Client: The target is UPF0102 protein U27_02786: MTQRRIDIGKQGEGLAQEYLRQHDYMIIQKNFRCKAGEIDIIAKDRNVVVFIEVRTQTSNLYGPAYNTVTPSKQKQVKRVALYYISQHNLVNTQFRFDVIGITLNPDTGEHHLDHIQNAF

The starting nanobody, numbered sequentially along its chain, is: QWQLVESGGGLVQAGGSLRLSCTASGFPFDIPLMGWYRQTAGNEREWVAFILDTGTTGYADSVKGRFTISRDNAKNTVYLQMNSLKPEDTAVYYCATLGLAGHLVEQYWGQGTPVTVSS

The predicted pose of the binder on its target:
């Protein structure tokens, strides 16, 4: 992974976090990692625990950013979510999986953000 | 009809060992996570360890280095090797399977197997 891709990803995650705070989400944890993988953001929307994958791109050439979450990645995120749910005894809690897609213009810093609830 | 059948509990002196096992049968779906929880009287159930169908494990901090979880996927059986047992490990141990269904955790529990660690 190049430094430029790392910096673009950090920008996207930061934009997603600011968006969530502006929309009354409580961010519980960022960049949760375990041996099964990682989840970019874990947040609470009222009483619902939301597992959020952030996808950032600099072009719409391949469609919206949220379309880049493959079935393999979806399966991985679900397993990491089970890890988190078990570890924190959240078995009686409602949850969902969201995707935040961000298209970033690297020259101007402008962005477009799509939040897809129940994405998978 | 699904079943979770636990065994291996009992009375043991501090510093001793026990091996718990749990066999899952009759489930109409894959079981991505199997694990162990424990409960003492008057308290909420606490997770102990789990193992994913991929072999990835997780442990509560209170048992790391003393407990080892393993799984035989062909038999749908999970094992918990408990070494260096302490009186604080005294609890009813529950085998569990967890999955995701819509917006809810799908959870299934065994009947529990008591473990008593005497000082």
């Amino acid at each position: 992974m190049t430094q430029r891709r790392i910096d673009i990803g950090k920008q996207g995650e930061g934009l997603a976090q600011e968006y969530l705070r502006q929309h009354d989400y409580m961010i519980i944890q960022k960049n949760f990692r375990c041996k099964a993988g990682e989840i970019d953001i874990i947040a609470k929307d009222r009483n619902v625990v939301v597992f959020i994958e952030v996808r950032t791109q600099t072009s719409n050439l391949y469609g919206p950013a949220y379309n880049t979450v493959t079935p393999s990645k979806q399966k991985q995120v679900k397993r990491v979510a089970l890890y988190y749910i078990s570890q924190h005894n959240l078995v009686n809690t409602q949850f969902r999986f969201d995707v935040i897609g961000i298209t970033l213009n690297p020259d101007t810093g402008e962005h477009h953000l799509d939040h897809i609830q129940n994405a998978f | 009809q699904w079943q979770l059948v636990e065994s291996g509990g009992g009375l043991v002196q501090a510093g001793g060992s026990l091996r718990l096992s749990c066999t899952a049968s009759g489930f109409p779906f894959d079981i991505p996570l199997m694990g162990w929880y424990r409960q003492t009287a008057g308290n909420e159930r606490e997770w102990v360890a789990f193992i994913l169908d991929t072999g990835t494990t997780g442990y509560a901090d209170s048992v790391k280095g003393r407990f080892t979880i393993s799984r035989d996927n062909a038999k749908n059986t999970v094992y918990l090797q408990m070494n260096s047992l302490k009186p604080e490990d005294t609890a009813v141990y529950y085998c569990a399977t967890l999955g995701l269904a819509g917006h809810l955790v799908e959870q299934y529990w065994g009947q529990g197997t008591p473990v008593t660690v005497s000082s």

Consultant: Every structure and binding effect discussed here is a prediction, and nothing has been measured.

Client: What does H103G do in the first round?

Consultant: H103, in the binder's CDR3, hydrogen-bonds to the target's N118 and the backbone of F95. With glycine, predicted affinity holds steady, and the start remains the parent. The N118 contact goes, but the backbone-to-backbone bond with F95 survives, and binder V105 gains another with target T93. The main chain probably matters most here.

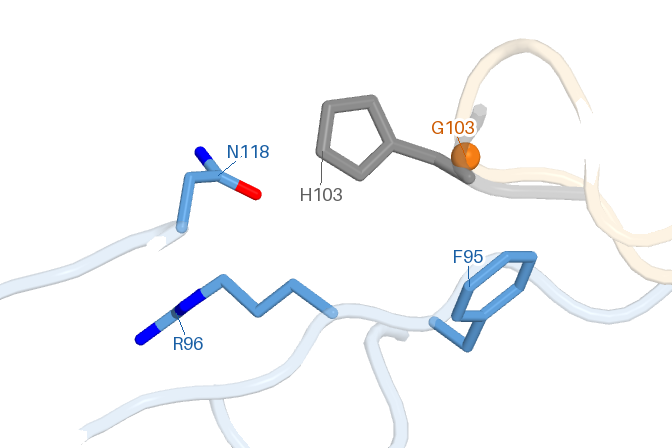
H103G is shown near target F95, R96 and N118, with the old side chain gray, the new residue orange and the target's residues blue. The close-ups each come from a single predicted structure, whose polar contacts are dashed; the description keeps to bonds found in a majority of the models.

Client: What about G99A with L104R?

Consultant: Both sit in CDR3, where G99 grazes target L82 and L104 grazes Q94 and F95. The pair outperforms the parent by a wide margin in silico and replaces it. The new side chains remain peripheral, though binder Q107 gains a hydrogen bond to the backbone of target V91. The contacts hardly explain so large a gain, and neither mutation can take the credit alone.

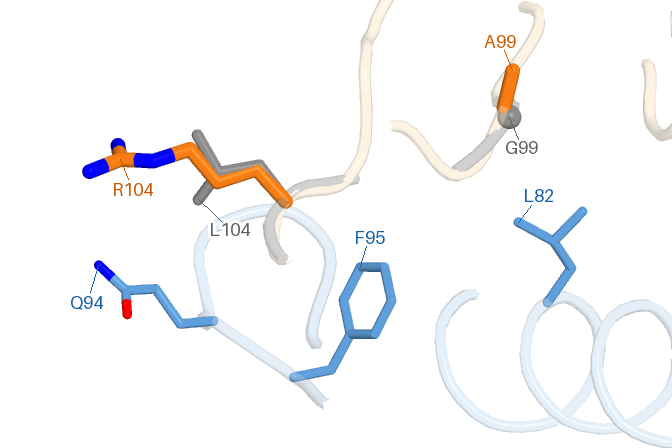
G99A and L104R appear with target L82, Q94 and F95.

Client: And H103G with E106K, on that new parent?

Consultant: H103 bonds to the backbone of target F95, while its CDR3 neighbor E106 has no lasting contact. Predicted affinity is about the same, so neither mutation is kept. G103 preserves the backbone pairing and K106 also finds no partner, which may be why reversing that charge is tolerated.

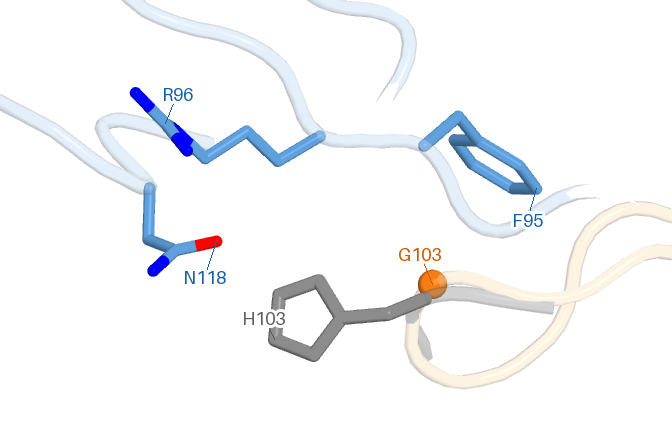
H103G is drawn beside target F95, R96 and N118.

Client: How does Q107Y fare?

Consultant: Q107 in CDR3 rests against target V91 and hydrogen-bonds to its backbone and to N92. Tyrosine is expected to hurt, and the parent stays. The ring still meets V91, but both bonds disappear, and binder L98 and V105 lose touch with V91. Glutamine's slender amide seems to suit this target loop better than a rigid ring.

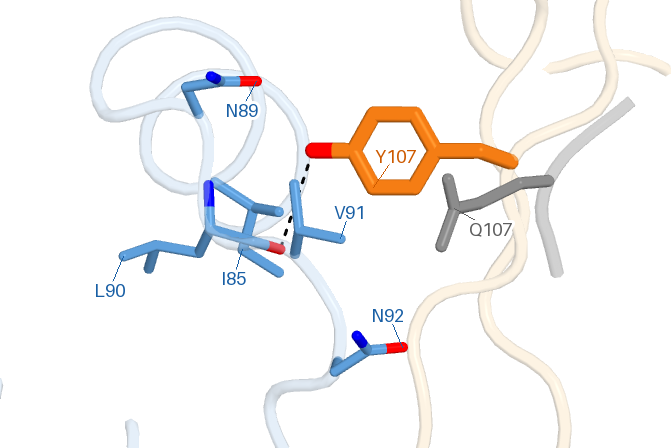
Q107Y is shown among target I85, N89, L90, V91 and N92.

Client: What happens with A99D?

Consultant: A99 only brushes target L82. Predicted affinity falls, so alanine is retained. Aspartate makes no stable target contact, and binder F50 loses its contact with target Q87. A likely cost is placing a charge near a hydrophobic patch with nothing to pair it with.

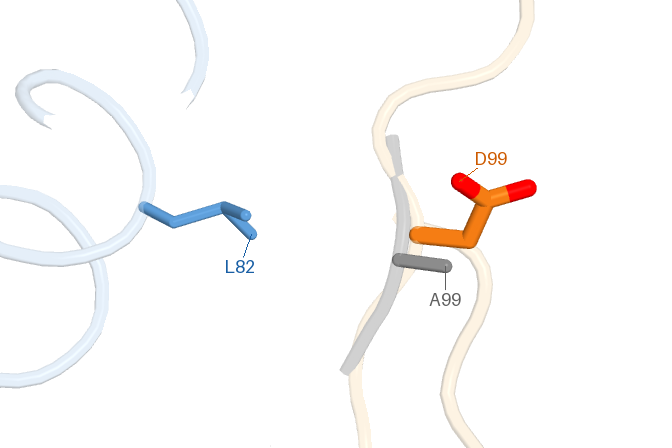
A99D appears next to target L82.

Client: What does the round with F50S show?

Consultant: F50 in CDR2 lies against Y83, S86 and Q87 on a target helix. Serine is expected to help, and this variant becomes the parent. S50 hydrogen-bonds to target S86, which also gains bonds from binder framework residue Y37 and a contact from binder L33. The smaller side chain probably lets these neighbors settle around S86 while offering it a polar partner.

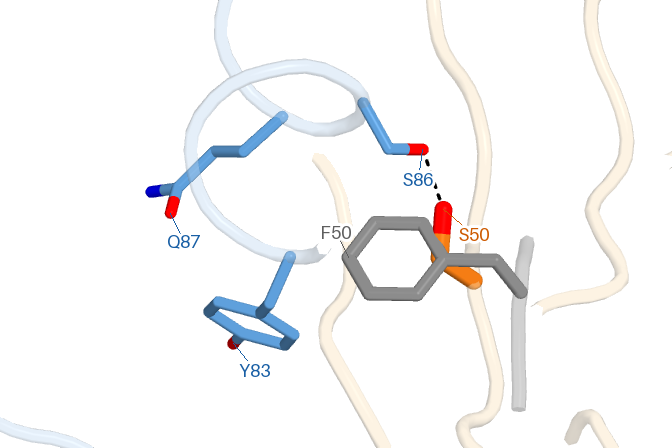
F50S is shown with target Y83, S86 and Q87.

Client: Suppose S50F is combined with T56V?

Consultant: S50 bonds to target S86, and T56, also in CDR2, touches target K35 and A36. The combination underperforms in silico and is dropped. F50 regains its old contacts and V56 additionally reaches target Y83, but S86 loses its bond from position 50, a bond from binder Y37 and its contact with binder L33. This largely reverses the previous round, making S50F the likelier cause.

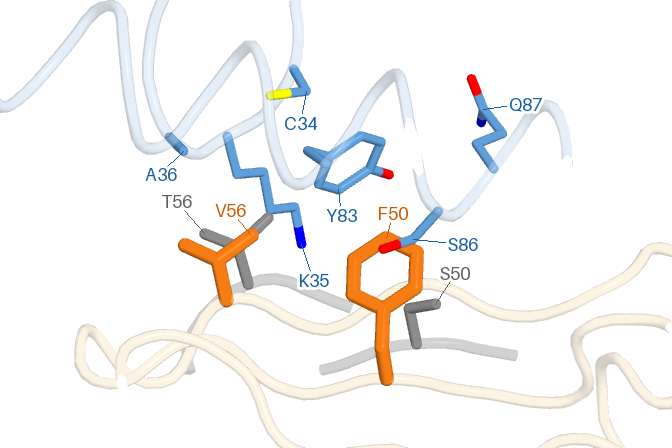
S50F and T56V appear with target K35, A36, Y83, S86 and Q87.

Client: How about T54V and L98Q?

Consultant: T54 in CDR2 leans on target R79, and L98 in CDR3 on target S86 and V91. Predicted affinity falls sharply, so the parent stands. V54 still meets R79, but Q98 only skims its surroundings, and binder L33 loses target L82 and S86. A polar amide plausibly disrupts the hydrophobic packing, although this round does not separate the two mutations.

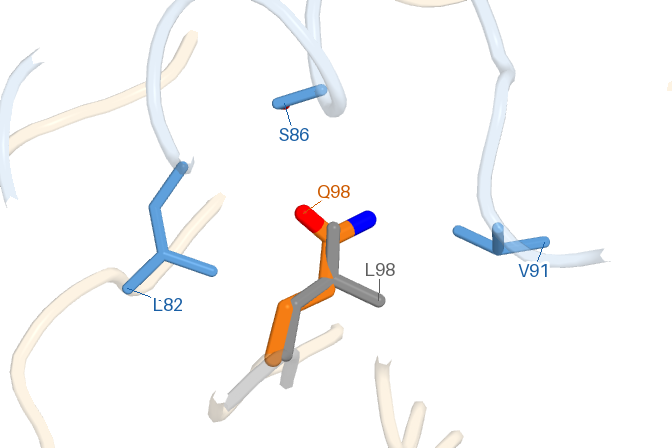
L98Q is drawn with target L82, S86 and V91.

Client: What comes of P32Y with M34T?

Consultant: In CDR1, P32 sits against target L82, while M34 has no persistent target contact. Together the mutations raise predicted affinity, and both are carried forward. Y32 only grazes L82 and T34 stays off the target, but binder I31 now reaches target K75 and R79, and binder L33 reaches Y83. The loop may be adopting a better-fitting shape, through either mutation or both.

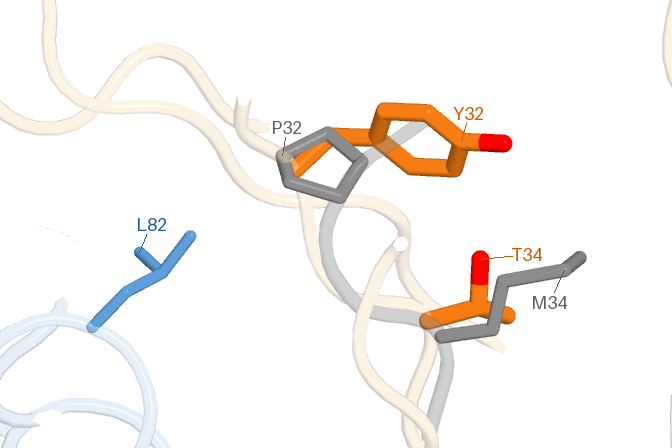
P32Y and M34T are shown with target L82.

Client: And I31W with T57M?

Consultant: I31 lies along target K75, K78 and R79, and T57 in CDR2 just brushes target K35. The result is level with the parent in silico and is not adopted. W31 trades K75 for L82, M57 has no steady partner, and binder T54 loses R79. The larger ring seems to redistribute contacts without improving the fit.

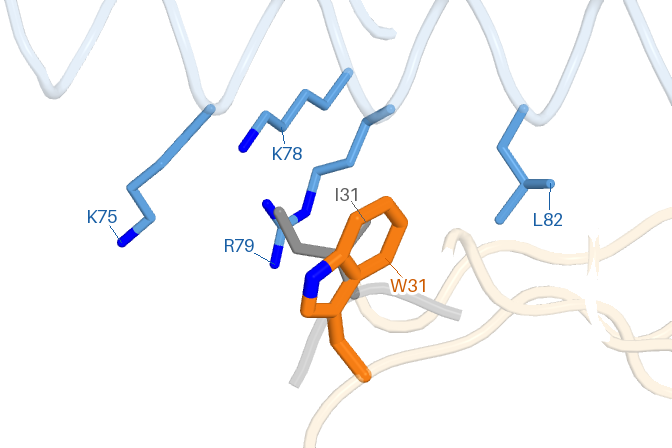
I31W appears among target K75, K78, R79 and L82.

Client: What do D30E and G102M do?

Consultant: D30 in CDR1 has only a glancing contact with target R79, as does G102 in CDR3 with target F95. They are expected to make little difference, and the parent is unchanged. E30 forms a salt bridge with target K75, while M102 stays marginal. An exposed salt bridge often gains little over contact with water, which may apply here.

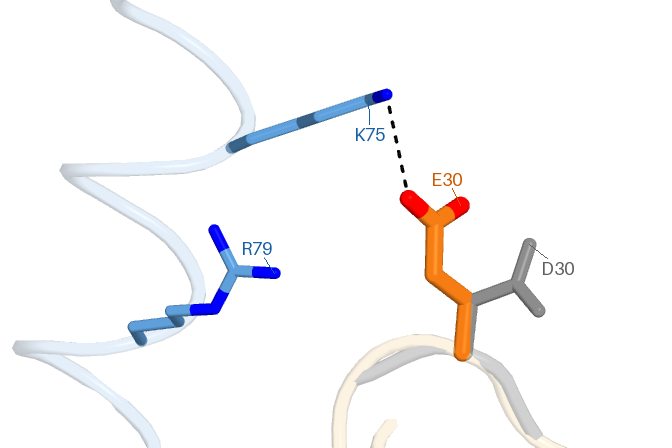
D30E is shown beside target K75 and R79.

Client: What about T56V paired with A99V?

Consultant: T56 touches target K35 and A36, and A99 is at the edge of target L82. Predicted affinity hardly moves, so neither is kept. V56 holds the same partners, and V99 has no stable contact. This supports the idea that charge, more than lost contact, was the trouble with A99D, and that S50F drove the loss when paired with T56V.

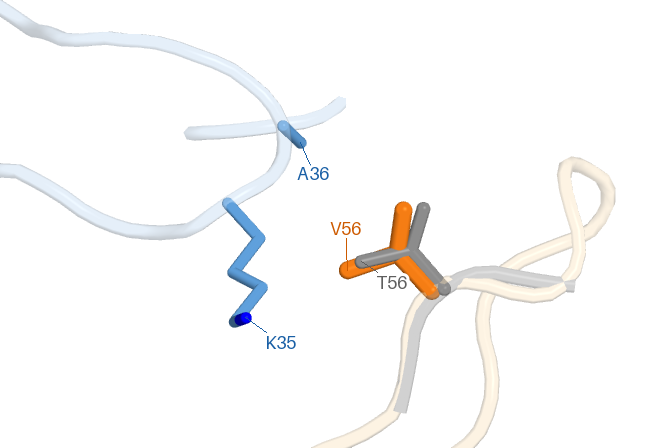
T56V is drawn with target K35 and A36.

Client: How does L33Y compare?

Consultant: L33 in CDR1 nestles against target L82, Y83 and S86. Tyrosine underperforms badly in silico, and leucine stays. Y33 touches the same residues, so the contacts alone do not explain the drop. Perhaps the site fits a branched aliphatic side chain but cannot comfortably hold a longer ring with a hydroxyl.

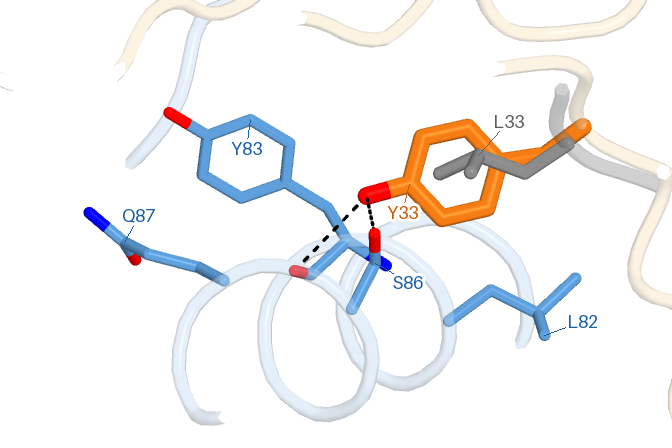
L33Y appears with target L82, Y83, S86 and Q87.

Client: And G58V?

Consultant: G58 in CDR2 lies just within reach of target Y83. The mutation is expected to hurt and is left behind. Valine presses against Y83, but binder Y37 loses its bond to the backbone of target S86, and binder T56 loses target A36. The added bulk may nudge neighboring contacts apart.

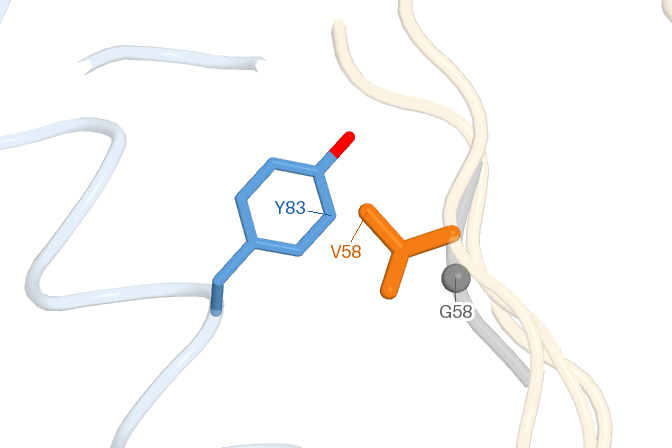
G58V is shown next to target Y83.

Client: What happens when G55D accompanies H103G?

Consultant: G55 in CDR2 has no regular target contact, and H103 bonds to the backbone of target F95. Predicted affinity is essentially unchanged, and the parent remains. D55 stays clear of the target, while G103 keeps the backbone pairing, again suggesting that the histidine side chain is dispensable.

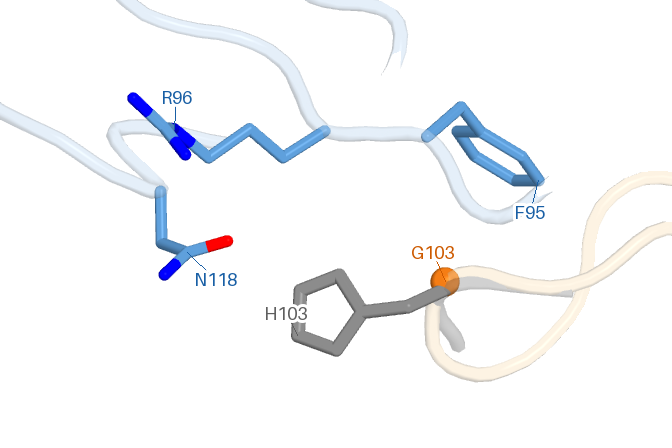
H103G appears alongside target F95, R96 and N118.

Client: What does T54L do?

Consultant: T54 rests on target R79. Leucine roughly matches the parent in silico and is not carried forward. It keeps that contact, and binder D53 also comes to lie against R79. Position 54 apparently does not need its hydroxyl, which points to L98Q as the likelier source of the large loss when paired with T54V.

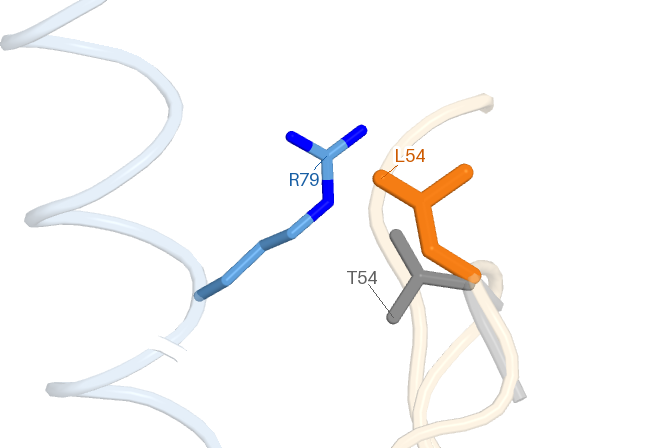
T54L is drawn beside target R79.

Client: How about I31Y with D53W?

Consultant: I31 contacts target K75, K78 and R79, and D53 in CDR2 forms a salt bridge with R79. Predicted affinity falls, and the pair is set aside. W53 lies against R79 but cannot pair with its charge, and binder positions 31 and 54 both lose R79. The missing salt bridge is a plausible cause, though I31Y may contribute.

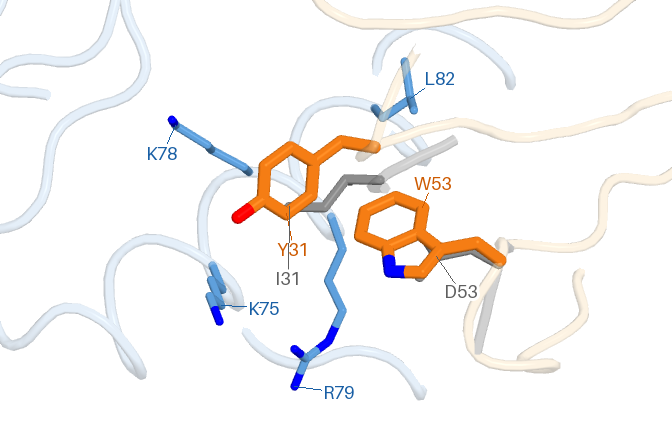
I31Y and D53W are shown with target K75, K78, R79 and L82.

Client: Which design is best overall?

Consultant: It carries P32Y, M34T, F50S, G99A and L104R, and it far outperforms the start in silico, with a confidently predicted interface. Its sequence is: QWQLVESGGGLVQAGGSLRLSCTASGFPFDIYLTGWYRQTAGNEREWVASILDTGTTGYADSVKGRFTISRDNAKNTVYLQMNSLKPEDTAVYYCATLALAGHRVEQYWGQGTPVTVSS

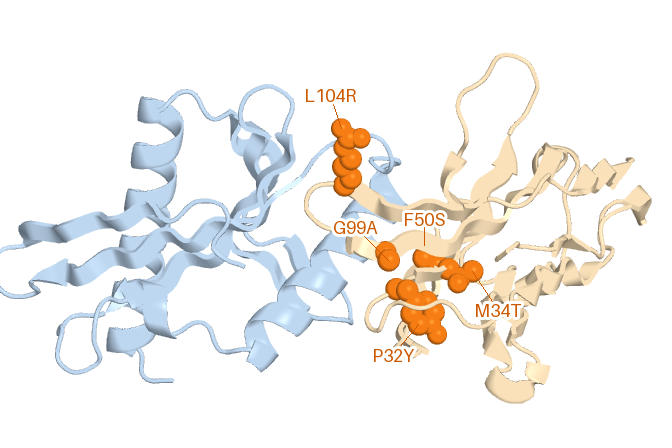
The whole complex shows the target in pale blue and the binder in pale orange, with side chains that differ from the start as orange spheres.

Client: So what does this target want from a binder?

Consultant: The predictions favor a close, uncrowded fit on the target helix around L82, Y83 and S86. That means leucines at binder positions 33 and 98, a small polar serine at 50, and Y37 sharing in the hydrogen bonds to S86. On the target's basic stretch of K75, K78 and R79, binder I31 supplies packing and D53 supplies a negative charge for R79.

In CDR3, hydrophobic L100 and V105 cover the patch around target F95, position 103 pairs with the F95 backbone as either histidine or glycine, and Q107 bonds to target V91 and N92. The binder's A99 with R104, and Y32 with T34, are favored as pairs, with the individual contributions unresolved.

The predictions disfavor tyrosine at binder positions 33 and 107, phenylalanine at 50, valine at 58 and aspartate at 99. With less certainty, they also argue against making 98 polar or giving up the charge at 53. Peripheral positions such as 30, 54, 55, 102 and 106 tolerate the mutations tried, with no predicted gain.